The starting design was a 122-residue nanobody directed against a DUF4365 domain-containing protein.

Target sequence: MQYEMRMEEFSYAYIHAVASVAGCGVDRPRVDHDSVDITIKRKGGNGKYRSPQIDAQIKCTGQQDLVDDNHIKFPLKIKNYNDLRDEFRSVPTILIVVFVPRNINHWLTQDEECLALSHCGYWVSLAGEPETNNTASKMVYVPRSQVFSVEELDAMMNRASNGEKI

Starting nanobody: QVQLQESGGGLVQAGGSLRLSCAASGSIVSDNDMGWYRQAPGKEREFVATIDSDGDTNYADSVKGRFTISRDNAKNTVYLQMNSLKPEDTAVYYCAVFRASDSLFPGDLIYWGQGTQVTVSS

Predicted complex (target, then binder):
Amino acid sequence: MQYEMRMEEFSYAYIHAVASVAGCGVDRPRVDHDSVDITIKRKGGNGKYRSPQIDAQIKCTGQQDLVDDNHIKFPLKIKNYNDLRDEFRSVPTILIVVFVPRNINHWLTQDEECLALSHCGYWVSLAGEPETNNTASKMVYVPRSQVFSVEELDAMMNRASNGEKI
Amino acid sequence: QVQLQESGGGLVQAGGSLRLSCAASGSIVSDNDMGWYRQAPGKEREFVATIDSDGDTNYADSVKGRFTISRDNAKNTVYLQMNSLKPEDTAVYYCAVFRASDSLFPGDLIYWGQGTQVTVSS
Repeated sequence: MQYEMRMEEFSYAYIHAVASVAGCGVDRPRVDHDSVDITIKRKGGNGKYRSPQIDAQIKCTGQQDLVDDNHIKFPLKIKNYNDLRDEFRSVPTILIVVFVPRNINHWLTQDEECLALSHCGYWVSLAGEPETNNTASKMVYVPRSQVFSVEELDAMMNRASNGEKI
Repeated sequence: QVQLQESGGGLVQAGGSLRLSCAASGSIVSDNDMGWYRQAPGKEREFVATIDSDGDTNYADSVKGRFTISRDNAKNTVYLQMNSLKPEDTAVYYCAVFRASDSLFPGDLIYWGQGTQVTVSS
């Protein structure tokens, strides 16, 4: 398996781990539609919408220069940016950026008590972001305070179930 | 092929000013977000400023209010105006372009120029 494929599969493993603990299922669509790589669904709910769903675009990088104290800066293709900024989608859609070490030997630390995946995934909603005159790439800023965690996913699903913005 | 060439570095006294230029190939400046980074001896490269093709800018806290990034699409050039310079600003300054990759083997998403030295004497 080539390095890029390992980055992709490792990113999905991170997302599946978080989603499983949050009581959510993850589906990978057969065809990429509207820049959606995965769909995350929660069974049941107490809100207005009983089976909330969130779609996501997944990106992965090991480039430390993209990371500052408050954000991961990530250049998106214009198509991805325009698909993700659409605020009139029937399903809330987010960007998840998984940050990994450049050395694959550092991706995973394990002993009998703990399996740790390095380093972290972060999320952002671009819904309602302005259009751009860029023709190739648009930088987006993913807040490091928005960790893709069990707590954050649960909160997003509660907002989706209530018909609220993510 | 991305080609970025910085110029305008040099030696300056604390409190002084310099203007850096970055000449880019093709239509890089109008097509992408651009930026400046710097690297002091023995330190990691750090973010300084970005500008998008719509003219929106972002700055590191350490330079905010003193540095101004700008662009000239007709000349395909990005500038960094540096005022109220401090010895801590001493570094090699790199022009940067941020590009999404189409490759299955993603390289770096930032392309760099050769750098220009800025030295601020106390």

Residues are numbered sequentially along each chain, not by an antibody scheme. All structures and outcomes here were predicted, and none was measured.

The nanobody engaged the target with all three loops and part of its framework. CDR1 and CDR2 hydrogen-bonded to the target's T132–Y141 stretch. In CDR3, F98, L109 and I110 covered a hydrophobic patch formed by target L66, F74, P75 and M139, while framework R45 made a salt bridge with target D65. Each change was made on the parent sequence, meaning the best design up to that point, and compared with it.

## Round 1

N58Y + F105Y ranked better and became the parent sequence. In CDR2, N58 had hydrogen-bonded to target Y141; the tyrosine lay against that ring and reached target H71 with a hydrogen bond. In CDR3, position 105 went from grazing target E4 to resting on it. Either change could have supplied the gain.

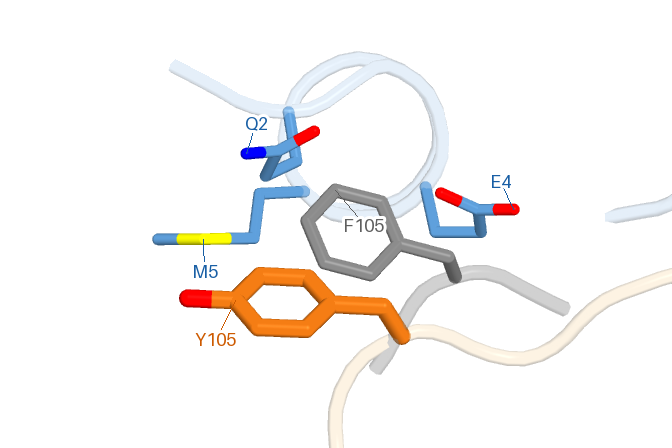
F105Y beside target Q2, E4 and M5, with the old side chain gray, the new one orange and target residues blue. Only one of the repeated predictions is pictured each time, with dashes for its possible hydrogen bonds; the text goes by what most predictions agree on, which may be fewer bonds.

## Round 2

P106E + I110F, both in CDR3, ranked worse. P106 had no steady partner, and glutamate only brushed target Q63. Phenylalanine kept I110's contacts with target D65 and L66 but lost Q63, and binder D108's salt bridge to target R102 disappeared. The loop may have shifted, though the blame could not be assigned.

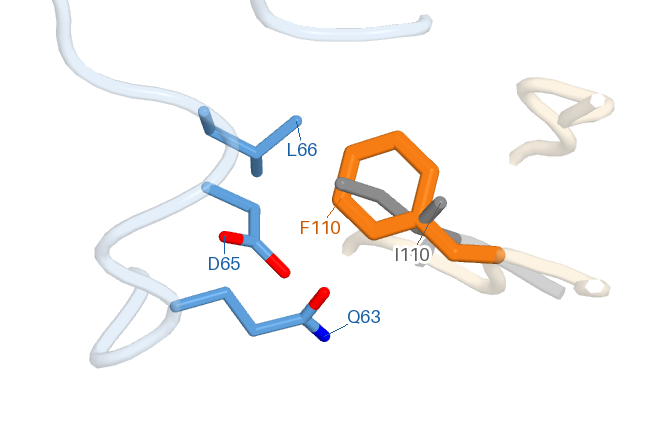
I110F with target Q63, D65 and L66.

## Round 3

F98L was computed to be strongly unfavorable. The CDR3 phenylalanine had nestled among target L66, P75 and M139. With leucine, the complex could not be modelled reliably, which suggested that a smaller, branched side chain was a poor substitute for the ring.

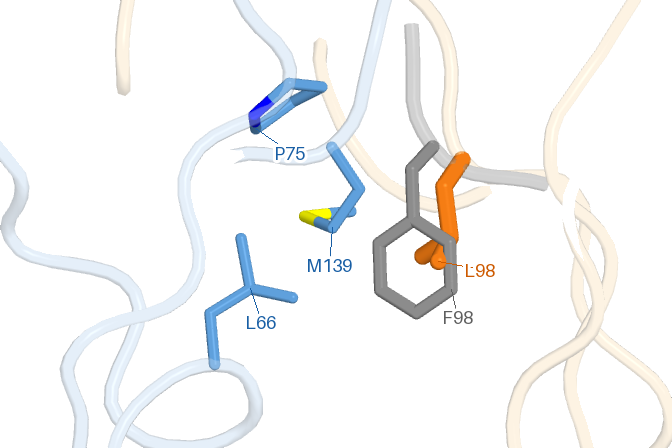
F98L near target L66, P75 and M139.

## Round 4

D33L ranked far lower. This CDR1 aspartate had hydrogen-bonded to target N134 and the M139 backbone. Leucine offered only nonpolar contact with target P75, S137 and M139, and binder D31 lost its backbone bonds to target T135–S137. Leucine's bulk may have displaced the loop.

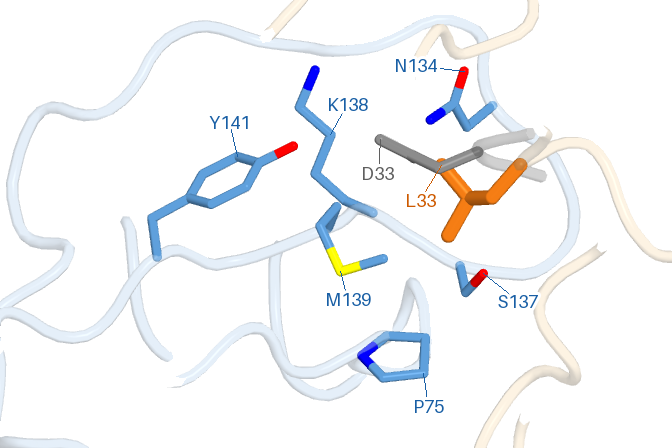
D33L among target P75, N134 and S137–M139.

## Round 5

D31N + F98L ranked far worse, with no trustworthy model of the complex. CDR1's D31 had bonded to target T135–S137, but F98L had already caused such a drop alone, so little was learned about the asparagine.

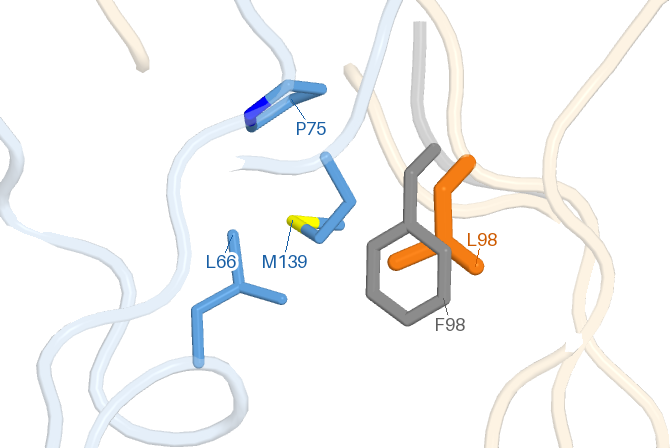
F98L with target L66, P75 and M139.

## Round 6

S53G + R99K was computed to be unfavorable. CDR2's S53 had hydrogen-bonded to target N133 and N134, whereas glycine, lacking a hydroxyl, scarcely met N134. CDR3 position 99 stayed marginal to target P75. The serine was the likelier loss, although it was not tested alone.

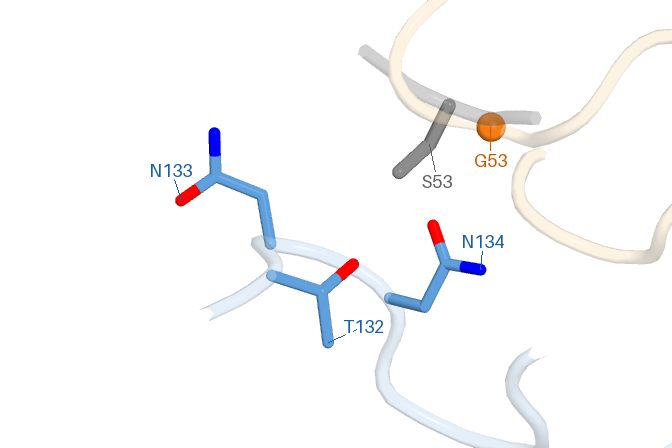
S53G beside target T132, N133 and N134.

## Round 7

D108T left the ranking essentially unchanged and was not kept. Threonine gave up the CDR3 salt bridge to target R102 and most of the contact with Q63, so that charge pair appeared dispensable.

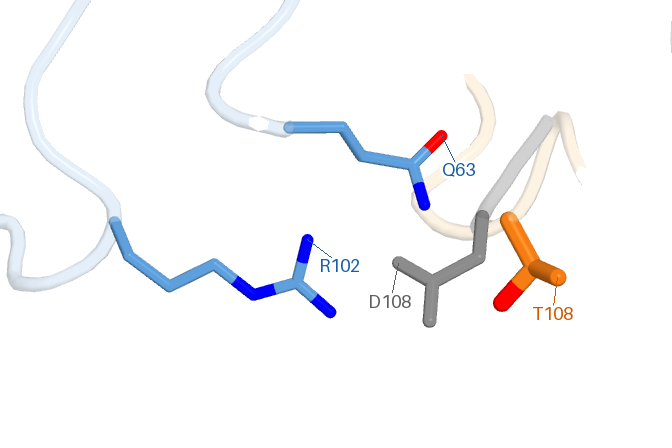
D108T with target Q63 and R102.

## Round 8

N32G + L109F ranked lower. Glycine removed a CDR1 hydrogen bond to target S137. In CDR3, L109 had touched target L66, F74 and P75; phenylalanine sat against T61, Q63 and L66 instead. The ring may have been too large for leucine's niche, but either change could have been responsible.

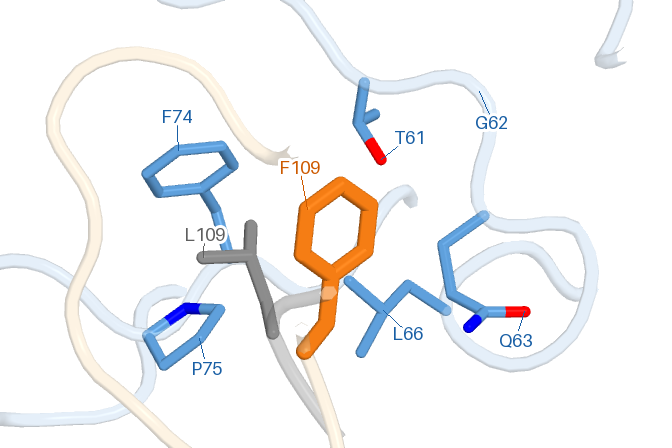
L109F among target T61, Q63, L66, F74 and P75.

## Round 9

D52Q + D102Y ranked far worse. Each change removed a salt bridge to a target lysine. Glutamine in CDR2 kept a hydrogen bond to target K138, while tyrosine in CDR3 left target K77 and found no stable partner. The lost charge pairing plausibly mattered, at one site or both.

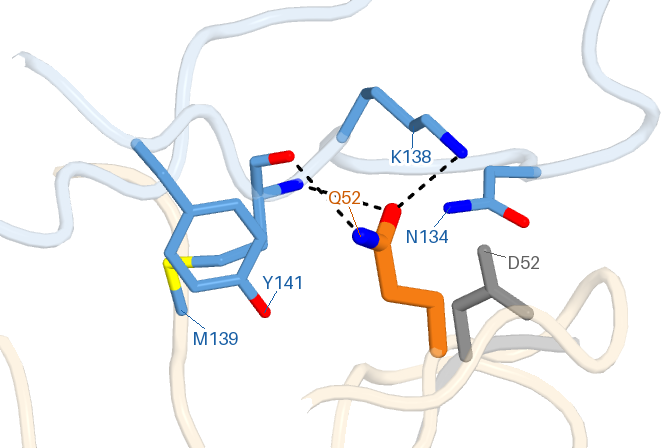
D52Q with target N134, K138, M139 and Y141.

## Round 10

P106N was computed to be unfavorable. The proline had made no lasting contact, and asparagine only skimmed target R102, so local contacts did not explain the result. Since both replacements of P106 appeared in lower-ranking designs, its rigidity may have helped shape CDR3.

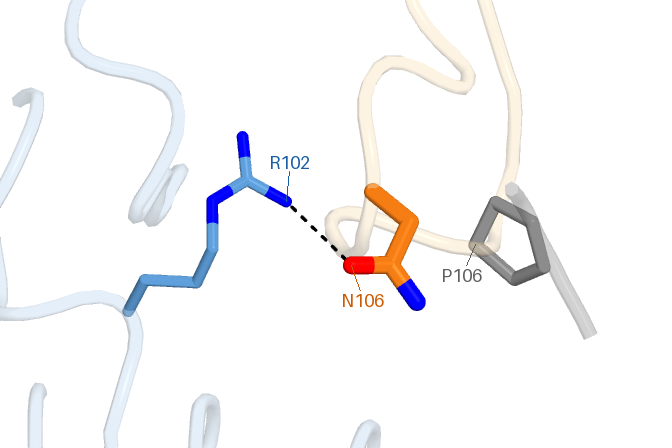
P106N near target R102, with the old binder superimposed on the new pose.

## Round 11

With F98T, the design ranked far lower. Threonine still touched target P75 and M139 but no longer reached L66, and the backbone bond to target S137 was gone. Like leucine, it seemed too small to span the patch.

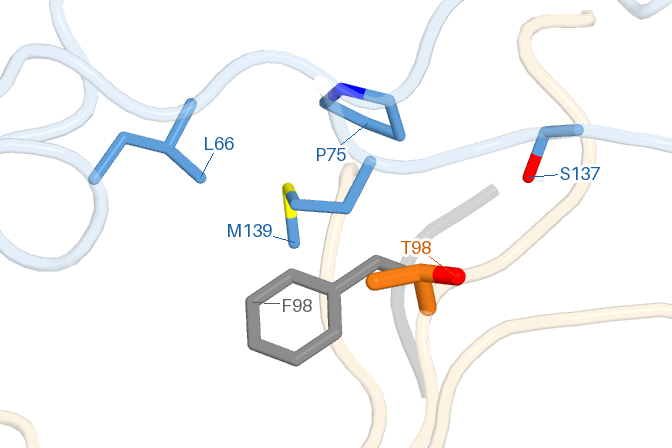
F98T with target L66, P75, S137 and M139.

## Round 12

D31Y ranked worse. Tyrosine kept a backbone bond to target T135 but lost those to A136 and S137, along with aspartate's side-chain bond to T135. Binder S53 also loosened from target N133 and N134, so the ring may have crowded this polar loop.

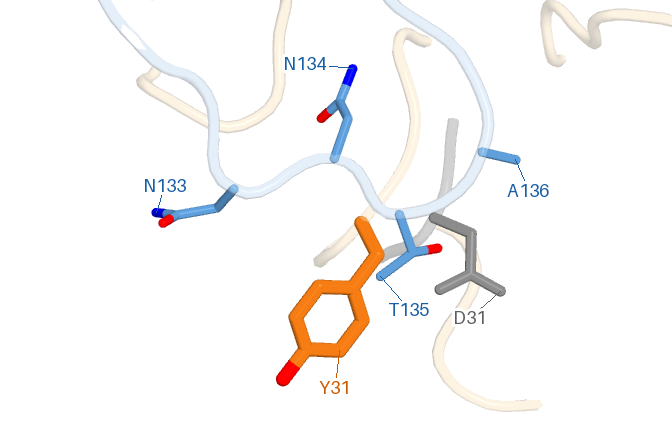
D31Y against target N133–A136.

## Round 13

R99I was computed to be favorable and was carried forward. Both residues made only glancing contact with target P75 and S137, so the contacts gave no explanation. Isoleucine may have steadied the base of CDR3, or removed a positive charge unhelpful near the target's lysines.

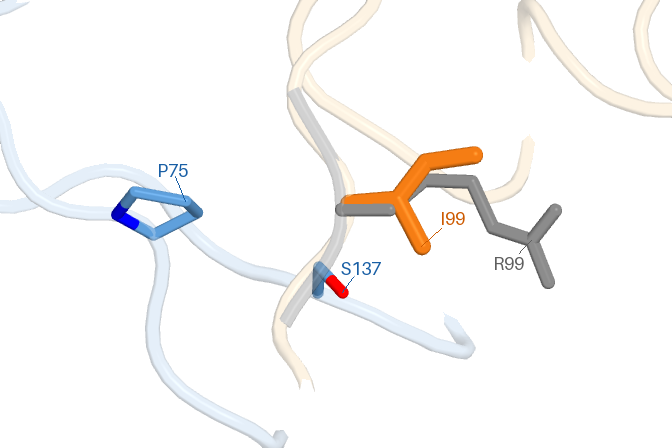
R99I near target P75 and S137.

## Round 14

D33P + F98Y ranked higher, and both changes entered the parent sequence. Tyrosine preserved the ring's contacts with target L66, P75 and M139. Proline stayed against M139 but gave up aspartate's polar contacts, and binder D52 took over the hydrogen bonds to target N134 and the M139 backbone.

D31's backbone bonds to the target vanished here too, so their loss alone probably did not explain round 4. Compact proline may have fitted where leucine did not, though neither change in this pair was isolated.

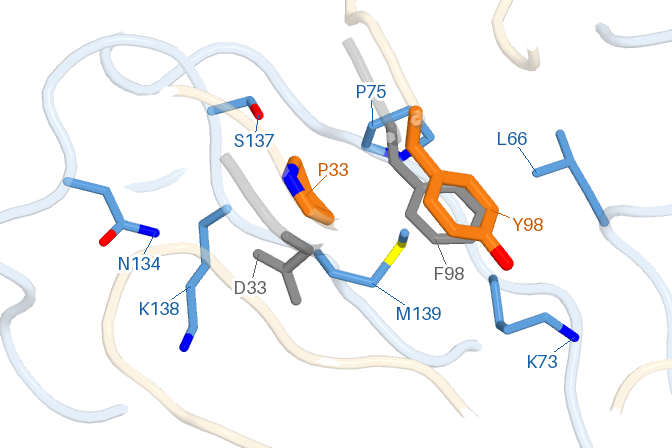
F98Y and D33P among target L66, K73, P75, N134 and S137–M139.

## Round 15

Y105F ranked about level, and the parent sequence kept its tyrosine. The ring stayed on target Y3 and traded E4 for M7. The hydroxyl thus seemed unimportant, hinting that N58Y had contributed more in round 1.

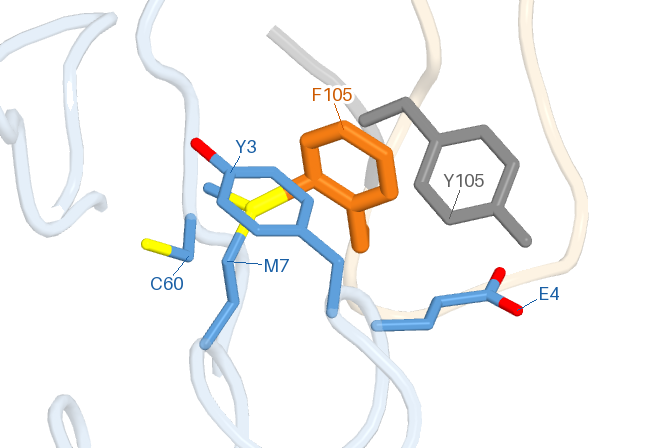
Y105F with target Y3, E4, M7 and C60, the old binder overlaid on the new pose.

## Round 16

Y58W + G107N ranked lower. Y58 had by now been hydrogen-bonding to target D68 and H71 while lying against K73 and Y141; tryptophan retained only nonpolar contact with H71 and Y141. Asparagine in CDR3 met target Y3. Losing the tyrosine hydroxyl was a plausible cost, but so was losing glycine's flexibility.

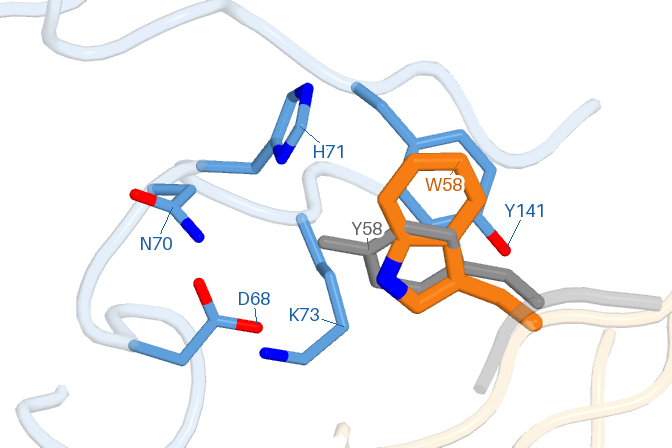
Y58W among target D68, H71, K73 and Y141.

## Round 17

D52N was computed to be unfavorable. Asparagine kept the hydrogen bond to the target's M139 backbone but lost the K138 salt bridge and the bond to N134. Because the two side chains are nearly the same size, this result, in line with round 9, pointed to the negative charge.

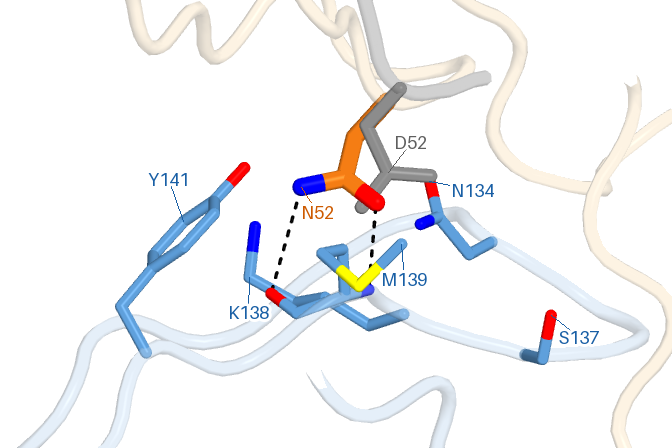
D52N with target N134, K138 and M139.

## What the predictions favor

The best design came from round 14 and carried D33P + N58Y + F98Y + R99I + F105Y. It ranked far better than the start, and its interface was predicted with confidence.

Final nanobody: QVQLQESGGGLVQAGGSLRLSCAASGSIVSDNPMGWYRQAPGKEREFVATIDSDGDTYYADSVKGRFTISRDNAKNTVYLQMNSLKPEDTAVYYCAVYIASDSLYPGDLIYWGQGTQVTVSS

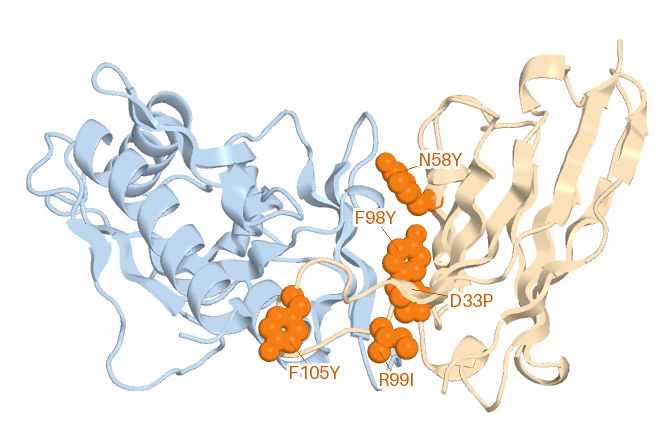
The final complex, with the target pale blue, the binder pale orange and the changed side chains as orange spheres.

The predictions favor an aromatic ring at binder position 98, spanning target L66, P75 and M139, with aliphatic L109 and I110 alongside. They favor aspartate at 52, facing target K138 with support from D54 and D56, and tyrosine at 58, reaching target D68, H71 and Y141. Framework Y37, R45 and W112 surrounded target D65 in both the starting and final models, but were never varied.

Isoleucine was preferred to arginine at binder position 99, and proline was worth keeping at 106. Proline also suited 33, at least together with Y98. Either phenylalanine or tyrosine served at 105, and 108 did not need its charge.

The clearest things to avoid are a smaller, nonaromatic residue at binder position 98, a neutral amide at 52, leucine at 33 and tyrosine at 31. Larger rings at 58, 109 and 110, and glycine at 32 or 53, also looked unpromising, though each was seen only in a paired change.